# Editing a minibinder against an acyl dehydratase

The target was an acyl dehydratase from the Terrabacteria group, possibly one domain of the full protein. Its site combined a nonpolar surface of helix, loop and strand residues with several charged side chains.

Target sequence: MIDPNVLPVRPASLAELQQLIGKEIGPTDWHEVTQERVDAFAEVTGDQQWIHVDPERAAASPLGGTIAHGLYSLALGPAFSYTLLALDGFAHGLNYGYDKVRFPAPLPVGSRIRMRLTLLAADPVPGGIQLRAQHVVEREGGEKPIVVAESLARVVERGD

Starting 84-residue minibinder: SNLDLPGMTDRQAEDLLVATIVAAREYQHDDLLEPLGMDTSPARMAQRRAEGAALRAQIAAVIAELKRRGYTDGDIARLTMWIN

Co-folded model of the target and the binder:
């Protein structure tokens, strides 16, 4: 029996994954959204819009300060997930994709964010198991989440 | 709103447009968000609808002012495309 309140949860079989379906796991510890981190993401991705990288202009505008890219928060999903749902009980795994992604609220630089994960499905597929998980990233003090996503992972049970 | 749109510089009006679109993000309705919960009191829901409507009206007003200054639809699109 897997206890979703002892983190990370560490399923190792299809049956253990299925026991977790519908149970919310988390939240993670808080992650600090700094201008340095947002600048690095802008540089790597090439999205250099002033709303992300120009603190003086953003502060002088009605924004009141820079905001992080929505994709910055989505991209943290795998790192957050490992602290919640460890899949090292499987032979190997793949971050396969996403079905739905929404960015309901802007993320002011200087905020703290954290994630909650709910496993929605664990289905056999040729060669393994496909996992569908809801990722919800919230901002401290925010009303709506920063990101809502349905991640897809593929894992293979150990042979032993 | 009580904004002096004609009195703004081009840059101020452009930045206002972008900032207002950013703020309006929180007022989009989507079926993916419904099960995650929001304050569902009738008073808070009415307040949020009014806030969203005010932001949409402001977007329209700023676009109209920029067009009065000679901005094209293409100019507006380039300013606002891919707000991430």
């Amino acid at each position: 029996m897997i206890d979703p309140n002892v983190l990370p949860v560490r399923p190792a079989s299809l049956a253990e994954l299925q026991q977790l379906i519908g149970k919310e796991i988390g939240p993670t510890d808080w992650h600090e959204v700094t201008q340095e981190r947002v600048d690095a993401f802008a540089e790597v991705t090439g999205d250099q819009q002033w709303i992300h990288v120009d603190p003086e202009r953003a502060a002088a505008s009605p924004l009141g300060g820079t905001i992080a890219h929505g994709l910055y928060s989505l991209a943290l999903g795998p790192a957050f997930s490992y602290t919640l749902l460890a899949l090292d009980g499987f032979a190997h795994g793949l971050n396969y994709g996403y079905d739905k992604v929404r960015f309901p609220a802007p993320l002011p630089v200087g905020s703290r964010i954290r994630m909650r994960l709910t496993l929605l499905a664990a289905d056999p597929v040729p060669g393994g198991i496909q996992l569908r998980a809801q990722h919800v990233v919230e901002r401290e003090g925010g009303e709506k989440p920063i990101v809502v996503a349905e991640s897809l992972a593929r894992v293979v049970e150990r042979g032993d | 709103s009580n904004l002096d749109l004609p009195g703004m510089t081009d840059r101020q009006a452009e930045d206002l447009l972008v900032a207002t679109i950013v703020a309006a993000r929180e007022y989009q309705h989507d079926d993916l968000l419904e099960p995650l919960g929001m304050d569902t009191s009738p008073a808070r829901m009415a307040q949020r609808r009014a806030e969203g409507a005010a932001l949409r009206a402001q977007i329209a007003a700023v676009i109209a002012e920029l067009k009065r200054r000679g901005y094209t639809d293409g100019d507006i699109a380039r300013l606002t495309m891919w707000i991430n």

All structures and outcomes here were computed, and no affinity was measured.

Initially, binder helix 1 ran across target W50, P62, L63 and P106. Helix 2 met target R102 and V148, helix 3 faced target E143 and K144, and the tail reached target D47 and H52. Each mutant was made from and compared with the current lead, at first the starting design. Edited positions always belong to the binder.

## 1. D30Q and W82H

D30Q with W82H seemed to diminish predicted affinity. Neutral Q30 lost the salt bridge to target R102, and binder R25 lost its hydrogen bond to the target F103 backbone. H82 kept the backbone hydrogen bond to target Q49, which requires no particular side chain.

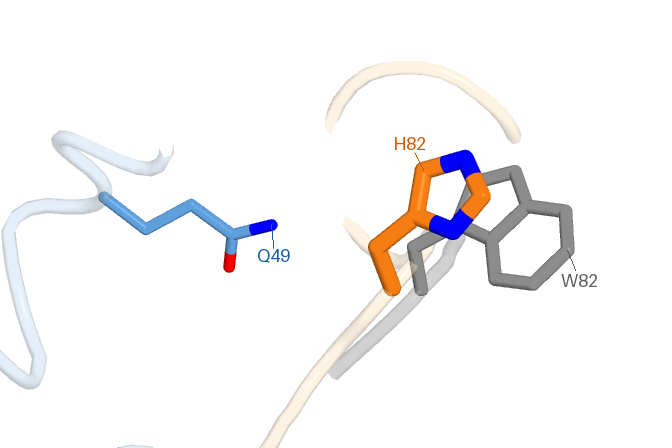
W82H beside target Q49, with the old side chain gray, the new one orange and target residues blue. Throughout, dashed lines are the polar contacts of just the one model drawn; the discussion ignores those that don't recur across predictions.

## 2. A23F and R48Q

Scoring A23F with R48Q suggested better binding, and this mutant became the current lead. A23 had made no steady contact, whereas the larger F23 packed against nonpolar target P62 and L63. Q48 gave up a salt bridge to target E143 but removed a positive charge near target K144. Either change could have helped.

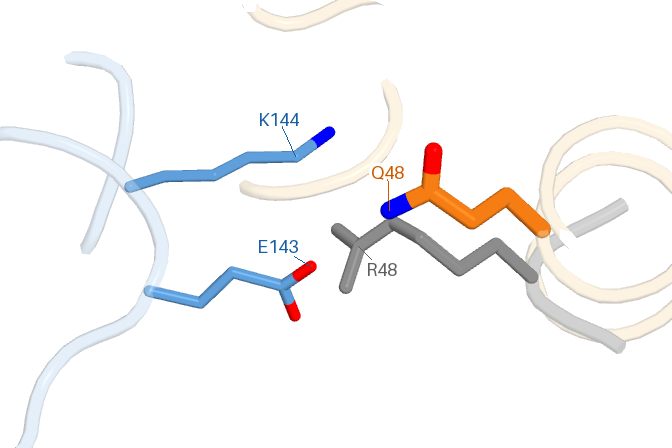
R48Q with target E143 and K144.

## 3. A19L and D30K

Incorporating A19L and D30K was predicted to reduce affinity sharply, and the mutant could not be placed reliably. Leucine may have crowded the spot where A19 met target P62 and L63, while lysine replaced the acidic partner of target R102 with a like charge.

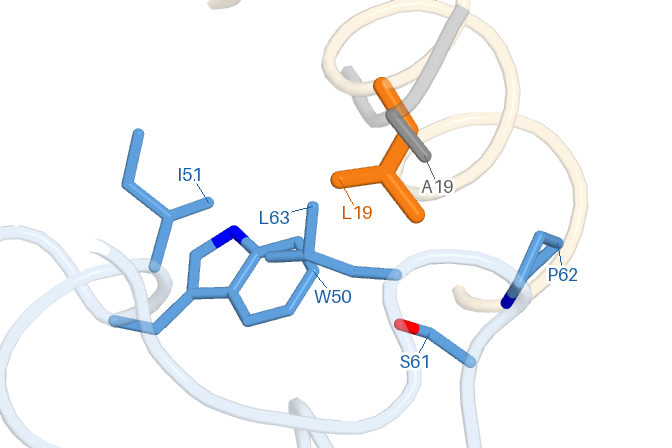
A19L among target W50, S61, P62 and L63.

## 4. D15W and H29W

D15W with H29W appeared to weaken modelled binding. W15 lay against target W50, R57, A60 and S61, but the extra packing apparently did not replace the salt bridge from D15 to R57. Position 29 had no steady contact before or after.

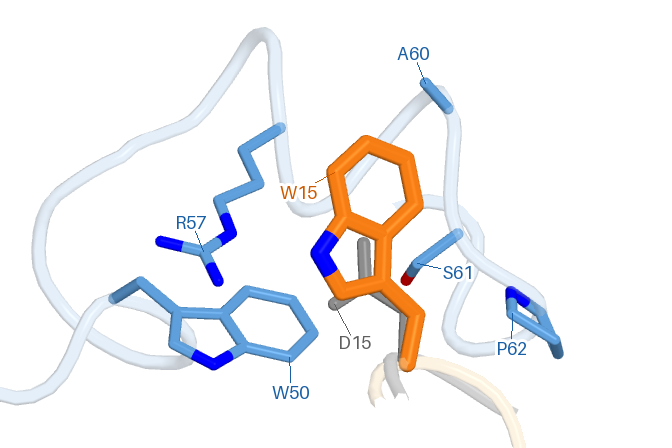
D15W near target W50, R57, A60 and S61.

## 5. D15K, V22I and L36M

Scoring D15K, V22I and L36M suggested much poorer binding. K15 put a positive charge where aspartate had paired with target R57. The longer I22 and M36 added contacts with target I51 and V136, respectively, but binder R25 lost its hydrogen bond to target F103.

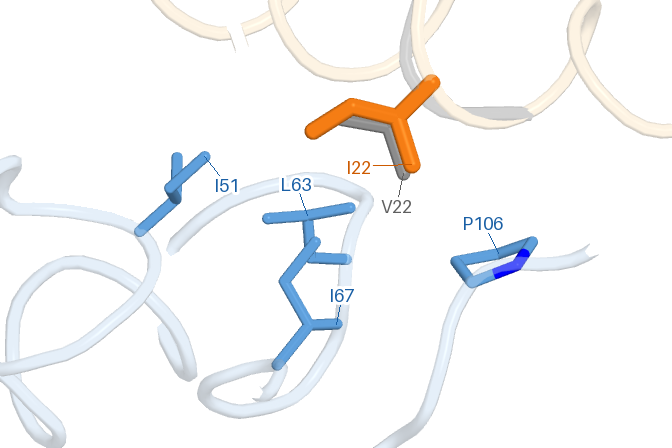
V22I with target I51, L63, I67 and P106.

## 6. D15V, V22I and F23I

Incorporating D15V, V22I and F23I was expected to reduce affinity greatly. V15 could not form the salt bridge to target R57, and I23 kept target P62 but lost L63. I22 again reached target I51, and binder R25 again lost its hydrogen bond.

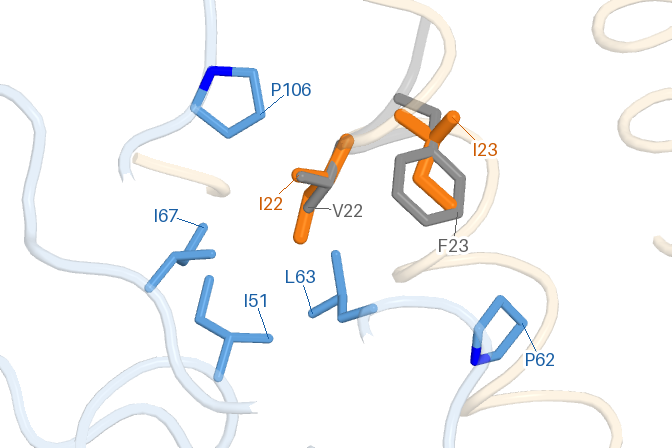
V22I and F23I against target I51, P62, L63, I67 and P106.

## 7. M38L, R44A and W82F

M38L, R44A and W82F seemed to leave predicted affinity intact, so the lead stayed. L38 only grazed target E143 and K144, where methionine had packed against K144 and P145. F82 retained the backbone bond to target Q49. A44 lost the salt bridge to target E143, suggesting that this pair was dispensable.

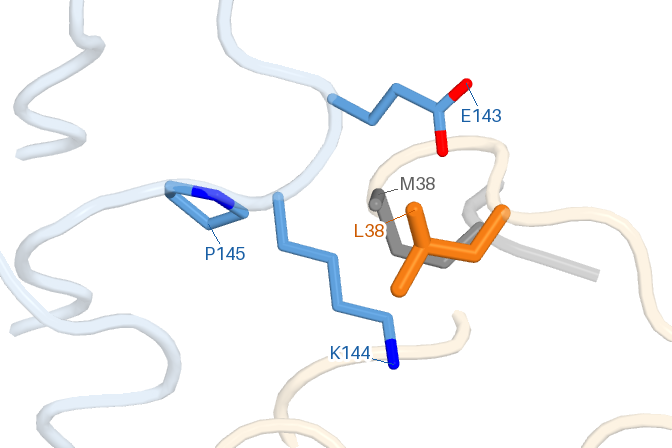
M38L near target E143, K144 and P145.

## 8. A24M, D30F and A77N

Scoring A24M, D30F and A77N suggested better binding, and all three were carried forward. Positions 24 and 77 made no steady target contact, and F30 only brushed target K144. With D30 gone, binder D31 took over the salt bridge to target R102, and binder H29 packed against target R102 and P104. This rearrangement may explain the gain, though no edit was isolated.

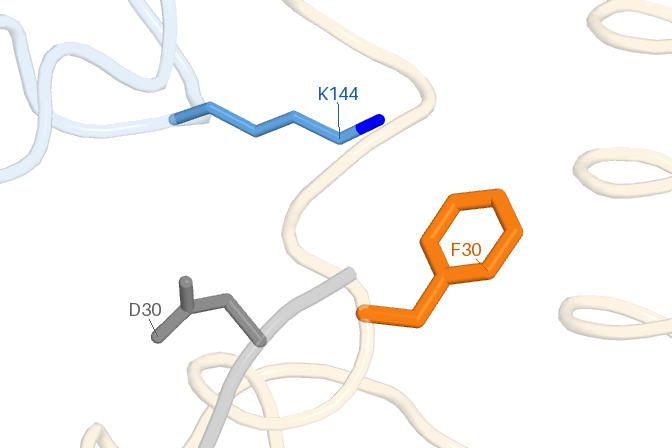
D30F near target K144, with the old binder laid onto the new pose.

## 9. L32Q and M38W

Incorporating L32Q and M38W was predicted to lower affinity steeply. Polar Q32 still touched target R102 but left V148, a natural partner for leucine. Bulky W38 kept target K144 but lost E143, and the salt bridge from binder D31 also disappeared.

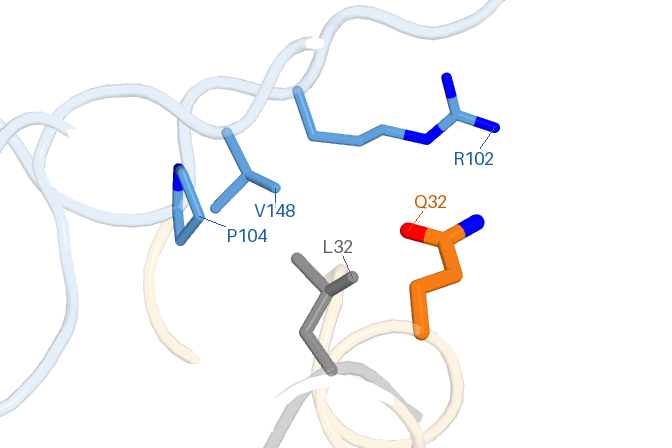
L32Q with target R102, P104 and V148.

## 10. D31T and L32K

D31T with L32K seemed to diminish computed affinity severely. Neither new residue held a steady contact, so both the salt bridge to target R102 and the leucine packing on R102 and V148 were lost. Lysine was probably ill suited to a spot between an arginine and a valine.

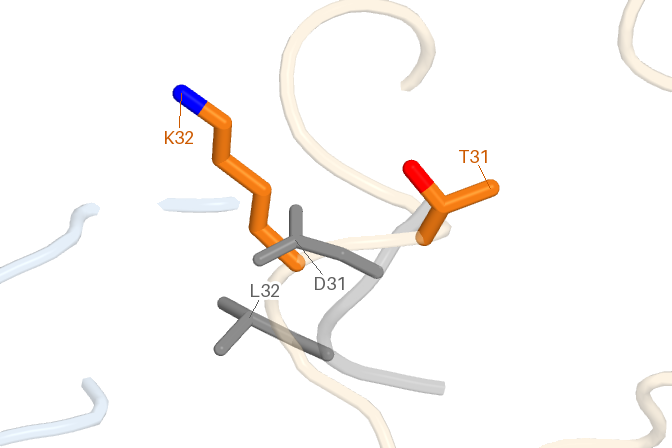
L32K and D31T, with the old binder laid onto the new pose and no target residue close enough to draw.

## 11. A19W and H29E

Scoring A19W with H29E suggested far poorer binding. W19 still met target P62 and L63, but binder F23 lost both and binder V22 lost L63, as though the large ring had propped the helix away. E29 lost the histidine's packing on target R102 and P104.

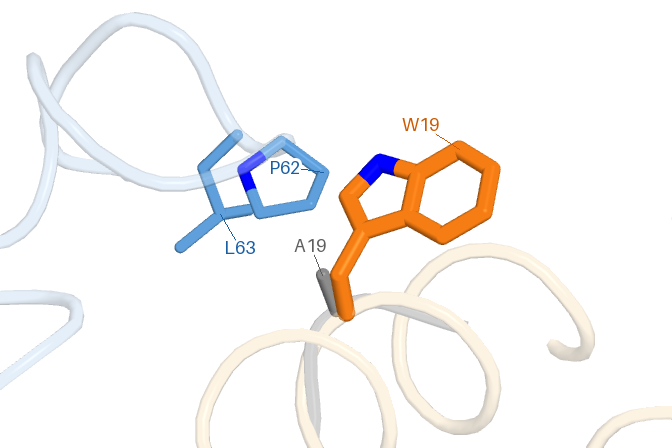
A19W against target P62 and L63.

## 12. L16I, L33M and R44W

Incorporating L16I, L33M and R44W was expected to reduce affinity. I16 and M33 turned glancing contacts into packing on target P62 and K144, respectively. W44 traded the salt bridge to target E143 for contact with K144. Since mutant 7 had tolerated losing that bridge, the contacts did not explain the decline.

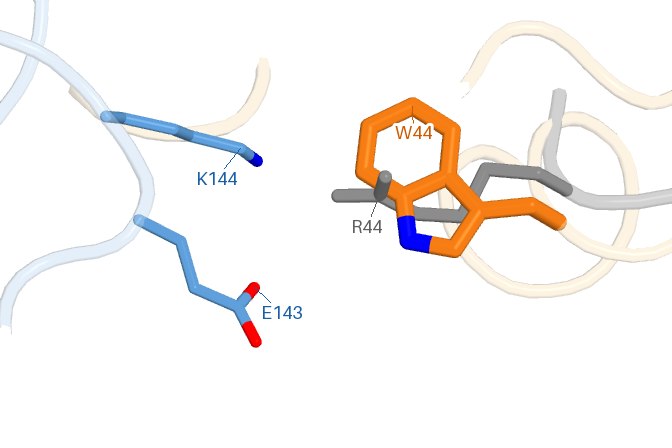
R44W with target E143 and K144.

## 13. H29D and R44K

H29D with R44K appeared to leave modelled affinity unchanged, and neither was kept. D29 exchanged packing on target R102 and P104 for a salt bridge to R102, perhaps an even trade. K44 preserved the positive charge and the pairing with target E143.

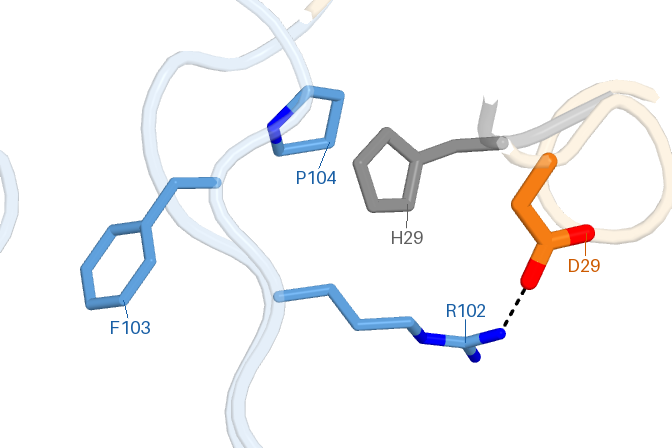
H29D beside target R102, F103 and P104.

## 14. R11W, V18H and V22I

Scoring R11W, V18H and V22I suggested much weaker binding. W11 removed a like charge near target R57 but also lost its packing there. H18 added a hydrogen bond to target W50, and both H18 and I22 reached target I51. Binder R25 and N84 lost hydrogen bonds to the backbone of target F103 and G70, respectively, hinting that added bulk had shifted the fit.

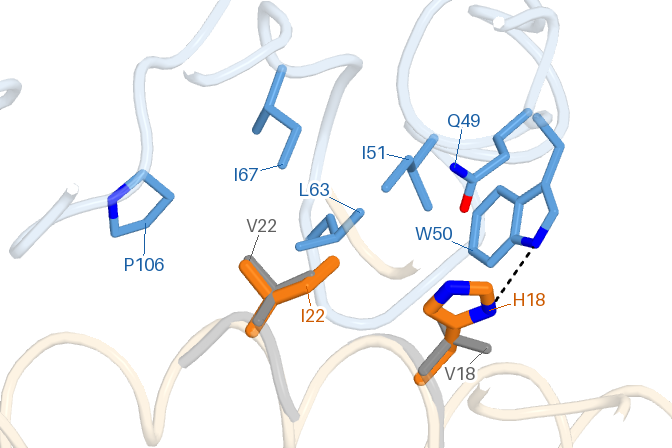
V22I and V18H near target W50, I51, L63, I67 and P106.

## 15. D15Y and M38K

Incorporating D15Y and M38K was predicted to cut affinity drastically, and no dependable pose emerged. Tyrosine removed the charge that had paired with target R57, while lysine introduced a positive charge where methionine had rested on target E143 and K144.

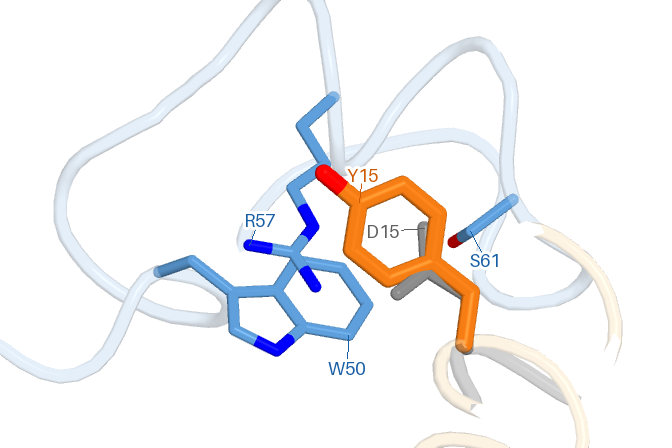
D15Y with target W50, R57 and S61, the mutant laid onto the earlier design's pose.

## 16. M38L and Q48R

M38L with Q48R seemed to diminish predicted affinity greatly. L38 kept the packing on target E143 and K144. R48 regained its salt bridge to E143, but replaced the glutamine's hydrogen bond to K144 with a like charge nearby. M38L had been tolerated in mutant 7, so Q48R was the likelier cause, although the lead had changed since then.

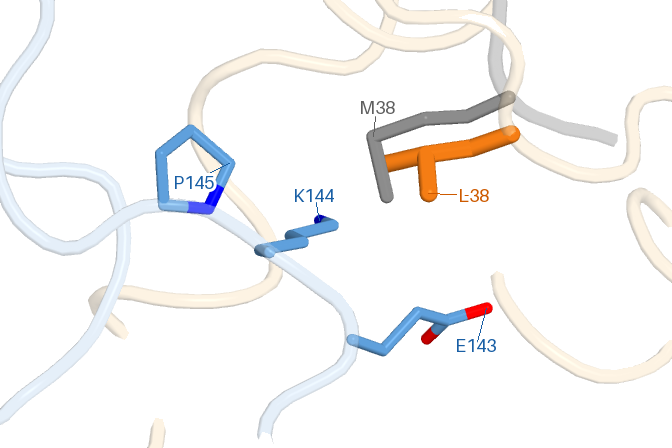
M38L beside target E143, K144 and P145.

## 17. L16E, Y27D and D31Y

Scoring L16E, Y27D and D31Y suggested far poorer binding. Position 16 still only skimmed target P62, and D27 lost a faint contact with target K144. Perhaps more importantly, uncharged Y31 lost the salt bridge to target R102, and neighboring binder L32 came off target V148.

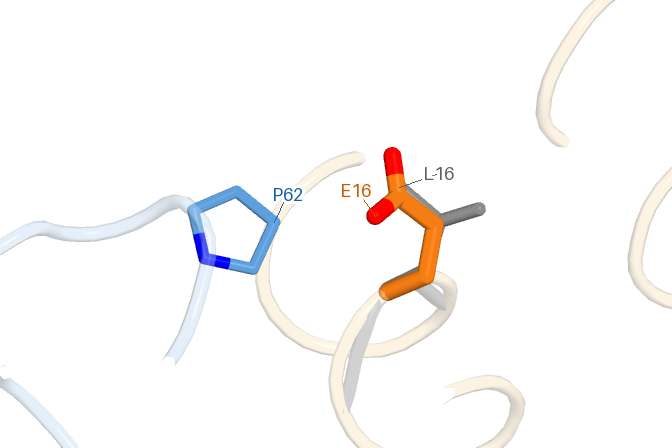
L16E near target P62.

## 18. R25W, H29L and I83Q

Incorporating R25W, H29L and I83Q was expected to reduce affinity substantially. Arginine had packed along target F103 to A105 and hydrogen-bonded to the F103 backbone, whereas W25 hardly reached P104. L29 kept the packing on target R102 and P104, and Q83 gained a hydrogen bond to target Q49. However, binder D31 lost its salt bridge and binder N84 its bond to target D47.

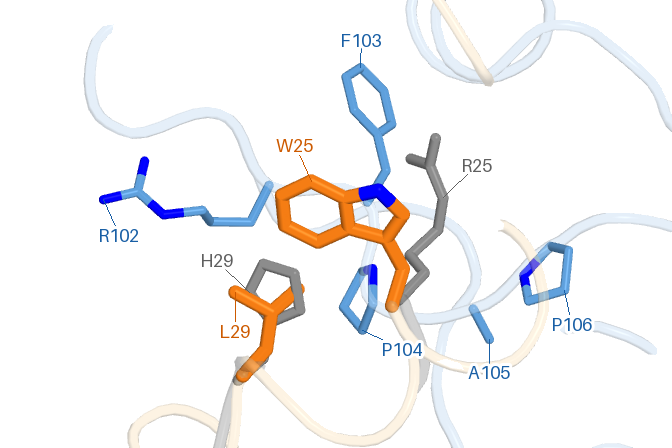
R25W and H29L along target R102 to P106.

## What the predictions favored

Mutant 8 was the best design overall, carrying A23F, A24M, D30F, R48Q and A77N. Its interface was modelled with confidence, and its predicted binding was far better than that of the start.

Final sequence: SNLDLPGMTDRQAEDLLVATIVFMREYQHFDLLEPLGMDTSPARMAQQRAEGAALRAQIAAVIAELKRRGYTDGDINRLTMWIN

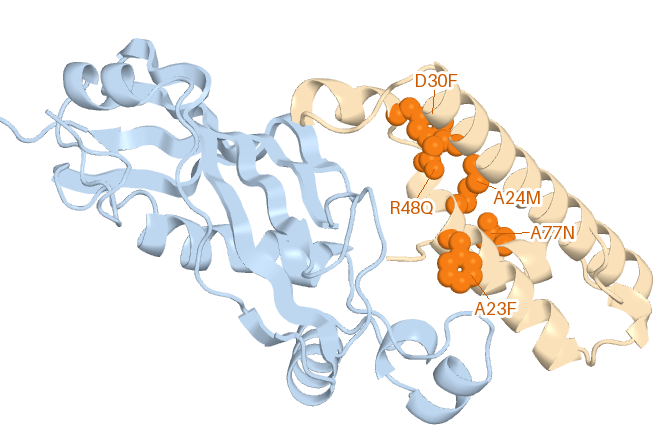
The final complex, with the target pale blue, the binder pale orange and side chains that differ from the start as orange spheres.

Because edits always came in groups, preferences at single positions remained inferences. On binder helix 1, the predictions favored compact nonpolar V18, A19 and V22 against target W50, P62, L63 and I67, with aromatic F23 covering P62 and L63. Every mutant that enlarged position 18, 19 or 22 fared far worse.

They also favored acidic partners for the target's arginines: binder D15 for R57, and an aspartate for R102, supplied by binder D31 in the best design. Binder R25 suited the target F103 backbone, and nonpolar binder L32 suited target V148. Near target K144, neutral, polar Q48 was preferred to arginine. In the binder's tail, N84 hydrogen-bonded to target D47, H52, G70 and L71 but was never varied, while positions 44 and 82 appeared more tolerant.

The changes to avoid, according to these predictions, were extra bulk at the close-fitting helix 1 positions, polar replacements for binder L32, loss of binder D15, R25 or D31, and new positive charges beside target R57, R102 or K144.